The target was L-threonylcarbamoyladenylate synthase, a tRNA-modification enzyme, from the Terrabacteria group. Its site combined a partly hydrophobic surface of beta strands with neighbouring loops that carried charged residues.

Target sequence: MILTLNQLLETDLRGKTVVFETDTVYGLGCLLADKDAVRRIYEIKNREAVKPMAILAANIAQVAPLVIDFTPAEAVAKKYWPGALTLVLPKSSLVPDYVTSGLSTVGIRIPGSPVAIAILERFGPMVVTSLNLSHEPAILSWADAARYDGVADYLVPGPDLHGVASTVYDPIAKRTLRQGAVTISG

The starting design, a 63-residue minibinder: MTEDEKIVEEAIRLLKENNYKELRKLYDKQPSSVKRFILYQMAFKMDKGEVDEKQILNFFRSR

Predicted structure:
Amino acid sequence: MILTLNQLLETDLRGKTVVFETDTVYGLGCLLADKDAVRRIYEIKNREAVKPMAILAANIAQVAPLVIDFTPAEAVAKKYWPGALTLVLPKSSLVPDYVTSGLSTVGIRIPGSPVAIAILERFGPMVVTSLNLSHEPAILSWADAARYDGVADYLVPGPDLHGVASTVYDPIAKRTLRQGAVTISG
Amino acid sequence: MTEDEKIVEEAIRLLKENNYKELRKLYDKQPSSVKRFILYQMAFKMDKGEVDEKQILNFFRSR
Repeated sequence: MILTLNQLLETDLRGKTVVFETDTVYGLGCLLADKDAVRRIYEIKNREAVKPMAILAANIAQVAPLVIDFTPAEAVAKKYWPGALTLVLPKSSLVPDYVTSGLSTVGIRIPGSPVAIAILERFGPMVVTSLNLSHEPAILSWADAARYDGVADYLVPGPDLHGVASTVYDPIAKRTLRQGAVTISG
Repeated sequence: MTEDEKIVEEAIRLLKENNYKELRKLYDKQPSSVKRFILYQMAFKMDKGEVDEKQILNFFRSR
């Protein structure tokens, strides 16, 4: 079902998947604590639960409870968030193993999209991944994202995007795990 | 190329060859940060279609 942002913000996301814009590529997301919705995201992407997903958050107050210690990431987050940077940190007990594929760390990002921020402020931190099928290019156009109507529960129309997948950075090891548009300089 | 990057390249090569015995030996002797690097690279290669998700599952189950 295609909804405006305002219509989405009035819905109940429990048991639901949602397609929406980010500052990089179109995302497919669900509520963090919703195991069944997370499983459906893996099914929609036609992939097994071996790949950990990232968590998007609206602000540091949403991030802080999800990690054991945010201190190693503070300087990098201050420089690059909101933005196209995912930080990998030891997870707290609030992050379920089905989100992280059993890993002891979680990738977290505060996105540079006002639309994504509004959704995350309304619903809390969410599990979000790129919309595309495995080994296909990231989805950047609304026309391509709209083809997931009837596959995802809700879709929010947005602009055509021009980004690439976010940089993934381990601030404890000081290692870039995936290079996107943001370059961490020492 | 760093030593850790060489280790990751070898791990991906062994994964592509379905050589789970040697991949497990290589992986298990790594520190946690390098293990994490290997796993993220497996996931990124899967997204690009360079490895099959079944290969990654077989590695997880190879213990």

Initially, the binder's third helix laid Phe37, Tyr40 and Phe44 on the strands around target Leu177, while its fourth helix met the loop around target Val50. All structures and binding effects described here were computed, and none was measured. Each variant was made from the running best and compared with it.

## Variant 1: positions 43 and 53

Mutating Ala43 to Arg and Glu53 to Arg left predicted binding about the same, and neither mutation was kept. Arg53 replaced a like-charge pairing with a salt bridge to target Glu48, but Arg43 brought positive charge beside target Lys51. The binder also shifted, gaining hydrogen bonds to target Ser104 while losing its salt bridge to target Asp170. Gains and losses may have cancelled.

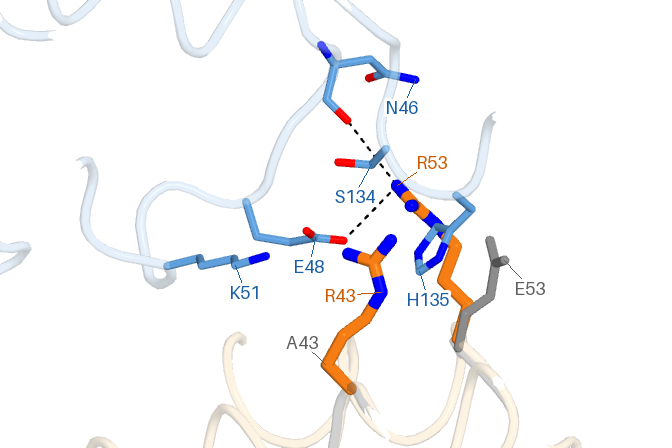
Ala43 to Arg and Glu53 to Arg near target Glu48, Lys51 and His135, with the old binder overlaid on the new pose, old side chains gray, new ones orange and target residues blue. Here and below, any dashes link polar atoms that lie close in one sampled model; only those that persist from model to model count as bonds in the text.

## Variant 2: position 60

With Phe60 to Arg, predicted binding was far stronger, and this variant became the running best. Phenylalanine had simply rested against target Val50, whereas arginine hydrogen-bonded to the backbone of target Val50 and Ser101. Its long side chain, tipped with hydrogen-bond donors, probably helped by tying the binder to both loops. Binder Leu39 also gained contact with target Leu103.

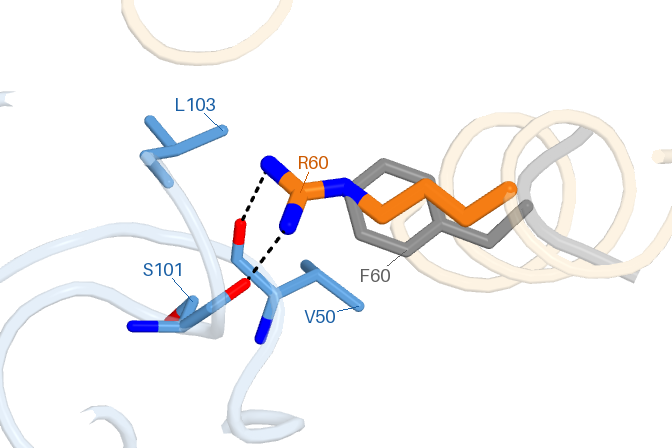
Phe60 to Arg beside target Val50, Ser101 and Leu103.

## Variant 3: positions 49 and 60

Gly49 to Asp with Arg60 to Glu was expected to give a far weaker binder and was discarded. Binder Gly49 had only grazed target His135, while Arg60 had bonded to the target's backbone. The variant could not be placed reliably, so its contacts were unknown. Glutamate's inability to donate those hydrogen bonds offered one plausible explanation.

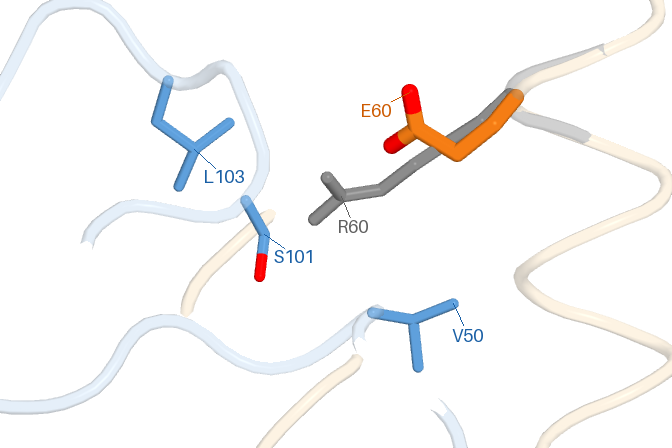
Arg60 to Glu, overlaid on the earlier design's pose, near target Val50, Ser101 and Leu103.

## Variant 4: positions 36 and 43

Together, Arg36 to Asp and Ala43 to Phe were predicted to be helpful, and both were carried forward. Alanine had touched only target Lys51, but the larger ring also reached target Pro52 and Leu103. Asp36 gave up the salt bridge to target Asp170 and most of the contact with target Thr105. The added hydrophobic packing probably outweighed that loss.

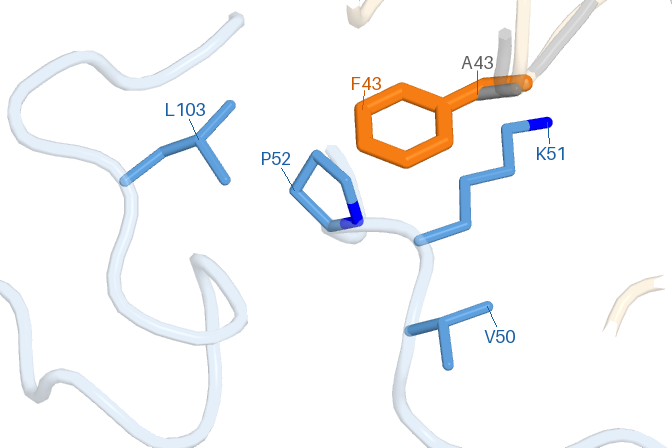
Ala43 to Phe among target Lys51, Pro52 and Leu103.

## Variant 5: position 57

Leu57 to Arg made little difference to predicted binding and was not retained. Arginine preserved the contact with target Val50 and added a salt bridge to target Glu48. Surface salt bridges often barely repay the cost of stripping water from their charges, which may have applied here.

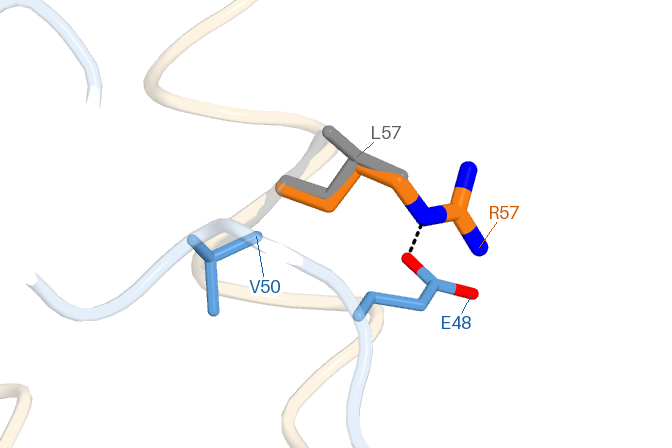
Leu57 to Arg beside target Glu48 and Val50.

## Variant 6: positions 36 and 56

Reverting Asp36 to Arg while mutating Ile56 to Val strengthened predicted binding, giving a new running best. Arg36 again lay against target Thr105 and paired with target Asp170, while Val56 touched target Val50 as isoleucine had. Restored charge pairing seemed the likelier cause, although neither mutation was tested alone.

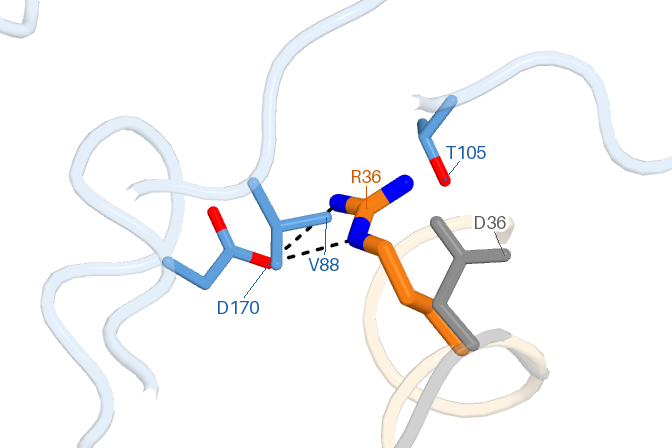
Asp36 to Arg near target Val88, Thr105 and Asp170.

## Variant 7: positions 17 and 33

Glu17 to Gln plus Ser33 to Gly was predicted to be very harmful, so the running best stood. Position 17 had no lasting target contact in either form. The backbone of Ser33, however, had hydrogen-bonded to target Arg175. With glycine that bond disappeared, as did the salt bridge from binder Asp4 to the same arginine.

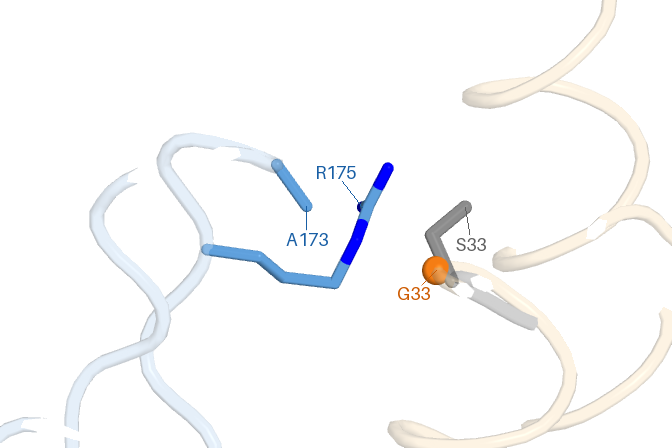
Ser33 to Gly near target Ala173 and Arg175.

## Variant 8: positions 43 and 60

After Phe43 to Leu and Arg60 to Trp, predicted binding was far weaker, and both were dropped. Leu43 still touched target Pro52 but no longer target Lys51 or Leu103. Trp60 lay against target Val50 and Leu103 without any of arginine's hydrogen bonds. Either loss could have mattered.

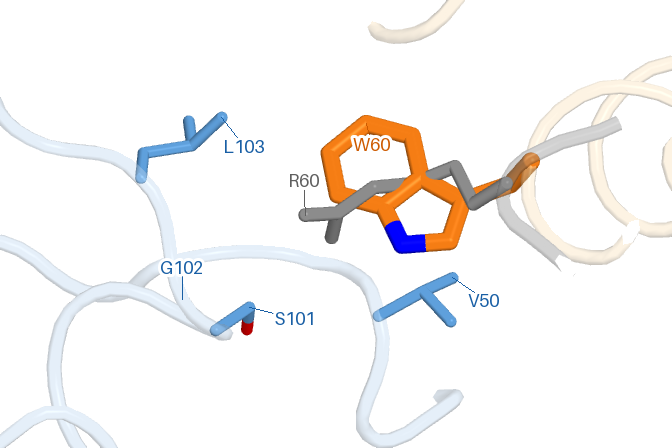
Arg60 to Trp beside target Val50, Ser101 and Leu103.

## Variant 9: positions 37 and 53

The variant carrying Phe37 to Leu and Glu53 to Ser was expected to be a weaker binder and was set aside. Leu37 still met target Arg175 and Leu177, though with a smaller side chain. The short Ser53 lost glutamate's contacts with target Arg47 and Glu48, including a hydrogen bond to the latter's backbone. The two effects could not be separated.

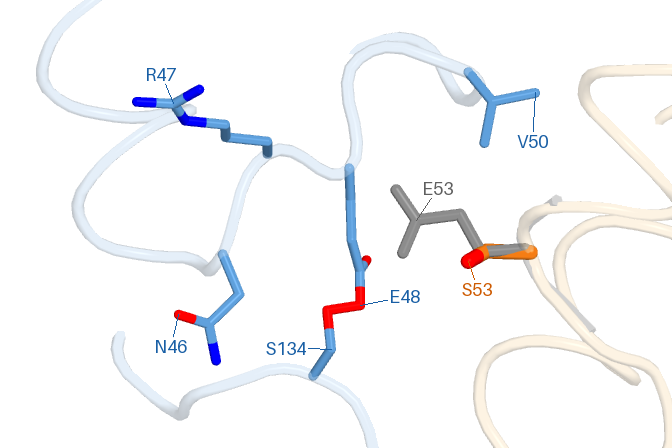
Glu53 to Ser near target Arg47, Glu48 and Val50.

## Variant 10: position 18

Asn18 to Glu was predicted to be harmless but brought no gain, and it was not adopted. Neither residue at this binder loop position made steady contact with the target.

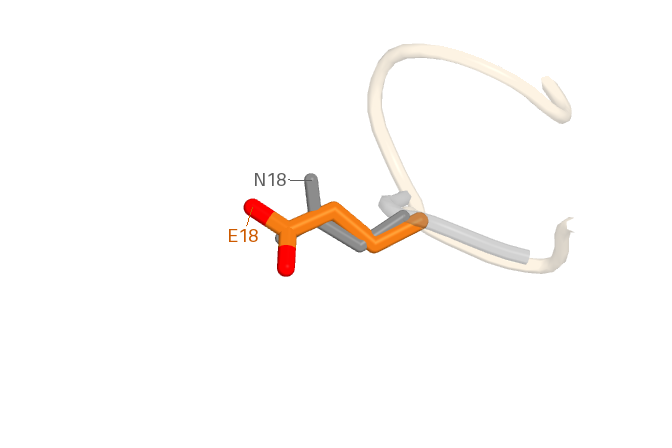
Asn18 to Glu, with no target residue near enough to draw.

## Variant 11: positions 40 and 43

Combining Tyr40 to Trp with Phe43 to Leu greatly weakened predicted binding, and the pair was rejected. Trp40 kept contact with target Val88 and Leu177 but exchanged target Val168 for Pro52. Leu43 again reached only target Pro52, and contacts with target Arg175 and Thr105 were lost elsewhere. The bulkier ring may have unsettled the helix, but the leucine could equally have been responsible.

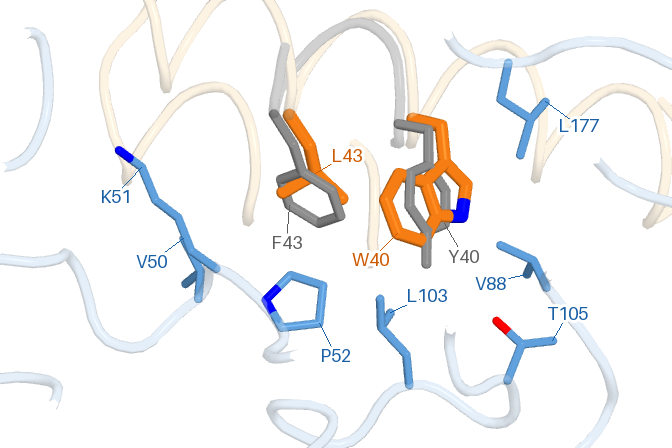
Tyr40 to Trp and Phe43 to Leu among target Pro52, Val88, Leu103 and Leu177.

## Variant 12: position 17

On its own, Glu17 to Gln left predicted binding essentially unchanged and was not kept. This first-helix position again formed no stable target contact, which pointed to the glycine as the cause of the loss in variant 7.

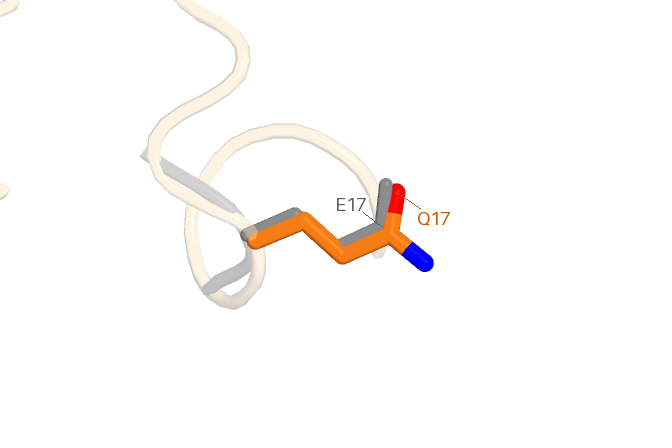
Glu17 to Gln, with no target residue within drawing range.

## Variant 13: position 33

Ser33 to Gly alone was predicted to be very harmful and was discarded. The backbone hydrogen bond to target Arg175 vanished again, and binder Phe44 lost contact with target Val168. Because glycine has the same backbone groups as serine, the effect was probably indirect: its flexibility may have loosened the start of the third helix.

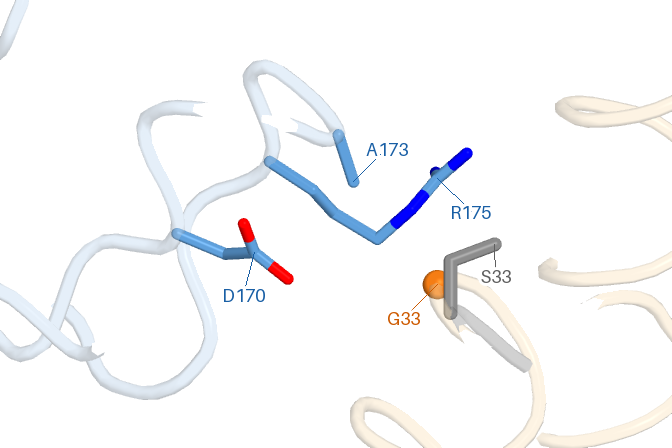
Ser33 to Gly near target Asp170, Ala173 and Arg175.

## Variant 14: positions 32 and 33

Predicted binding was weaker with Ser32 to Asp and Ser33 to Gly, so neither was retained. Target Arg175 lost both its hydrogen bond to binder position 33 and its salt bridge to binder Asp4. Position 32 had no persistent target contact before or after, so the contacts did not explain why the penalty was milder than with glycine alone.

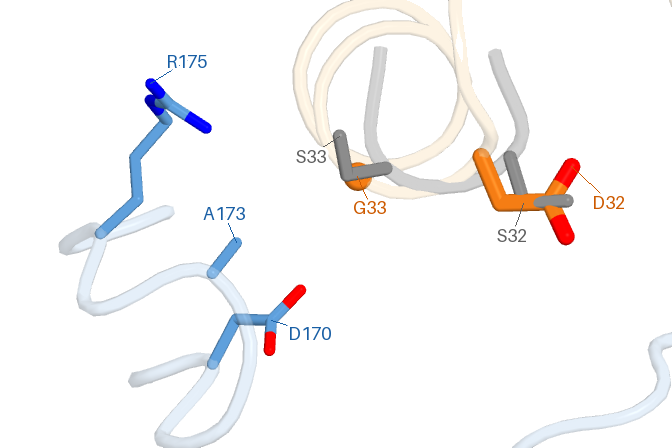
Ser32 to Asp and Ser33 to Gly, shown with target Asp170, Ala173 and Arg175.

## Variant 15: position 48

Mutating binder Lys48 to Glu was predicted to be neutral, and the running best stayed. Neither side chain engaged the target steadily, which probably made the charge reversal tolerable, even though binder Arg60 lost contact with target Leu103.

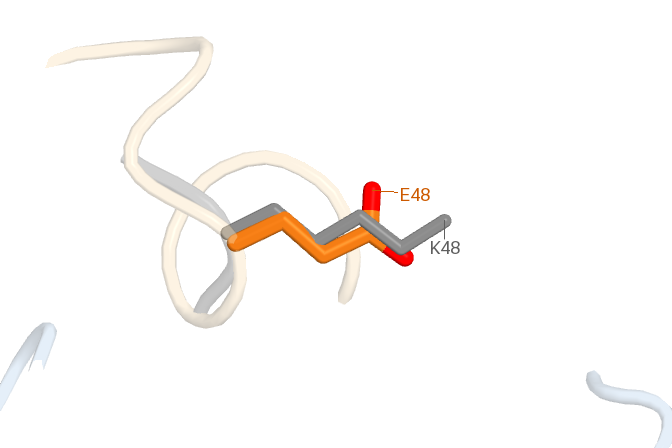
Binder Lys48 to Glu, with no target residue close enough to show.

## Variant 16: positions 36 and 43

Arg36 to Tyr with Phe43 to Leu was expected to make a much weaker binder and went no further. The uncharged tyrosine lost the salt bridge to target Asp170 and only brushed target Thr105. Leu43 touched target Lys51 but not Pro52 or Leu103. Every variant containing Leu43 had fared much worse, though always alongside another mutation.

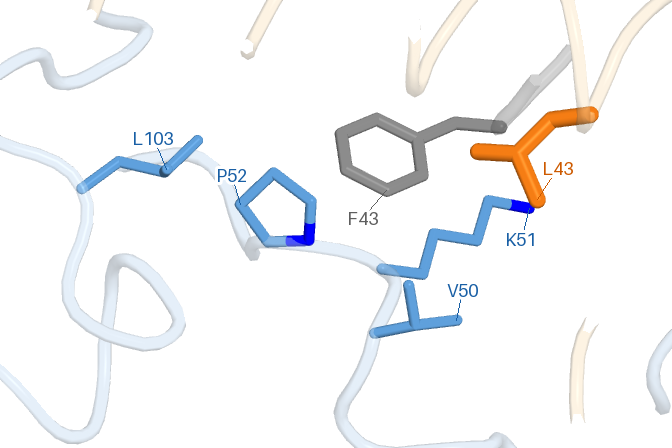
Phe43 to Leu beside target Lys51, Pro52 and Leu103.

## Variant 17: positions 53 and 57

Glu53 to Asn and Leu57 to Ala were jointly predicted to be harmless, without displacing the running best. Both smaller residues only skimmed the target loop around Glu48, where their predecessors had packed. Those contacts therefore seemed dispensable, suggesting that Phe37 to Leu may have caused the loss in variant 9.

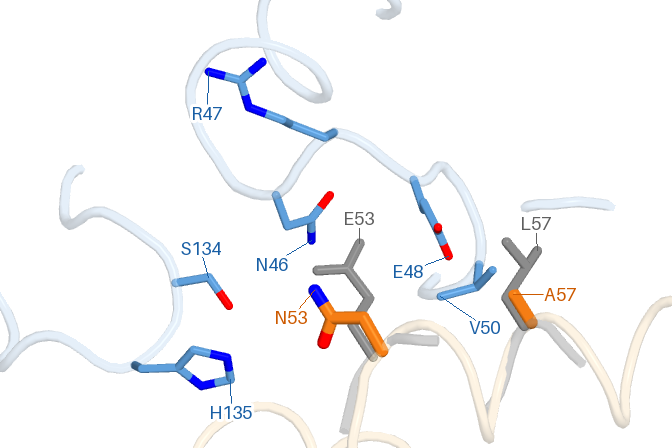
Glu53 to Asn and Leu57 to Ala near target Asn46, Glu48, Val50 and His135.

## Variant 18: positions 57 and 60

With Leu57 to Arg and Arg60 to Leu, predicted binding was weaker, and both were left behind. Arg57 again formed a salt bridge to target Glu48, while Leu60 touched target Val50 but lost the hydrogen bonds to both loops. Since Arg57 had been neutral in an earlier design, position 60 was the likelier cause.

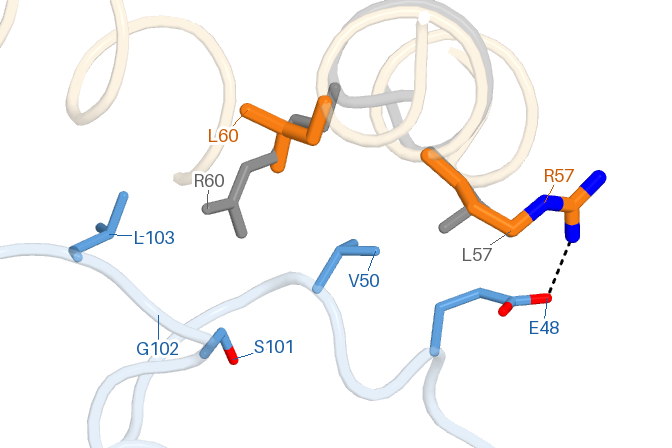
Leu57 to Arg and Arg60 to Leu near target Glu48, Val50, Ser101 and Leu103.

## The overall best and its lessons

Variant 6 was the overall best and was expected to be a far stronger binder than the start. It carried Ala43 to Phe, Ile56 to Val and Phe60 to Arg.

Final sequence: MTEDEKIVEEAIRLLKENNYKELRKLYDKQPSSVKRFILYQMFFKMDKGEVDEKQVLNFRRSR

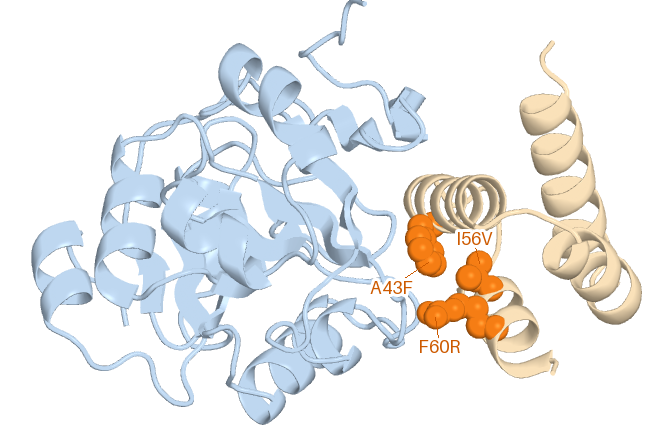
The whole final complex, with the target pale blue, the binder pale orange and side chains that differ from the start as orange spheres.

The predictions most clearly favored arginine at binder position 60, donating hydrogen bonds to target Val50 and Ser101, and serine over glycine at 33, preserving the backbone bond to target Arg175. With less certainty, since the mutations came in pairs, they favored an aromatic face on the third helix: Phe43 against target Lys51, Pro52 and Leu103, with Phe37 and Tyr40 on the strands. Similar evidence supported a positive side chain at 36, opposite target Asp170. Binder Asp4, Gln41, Phe44, Met46 and Asp47 also made contacts but were never varied.

Extra salt bridges to target Glu48 and mutations away from the interface brought no evident gain. The predictions favored keeping the aromatic face and its polar anchors intact, avoiding glycine at 33 and, probably, leucine at 37 or 43 and acidic or hydrophobic side chains at 60.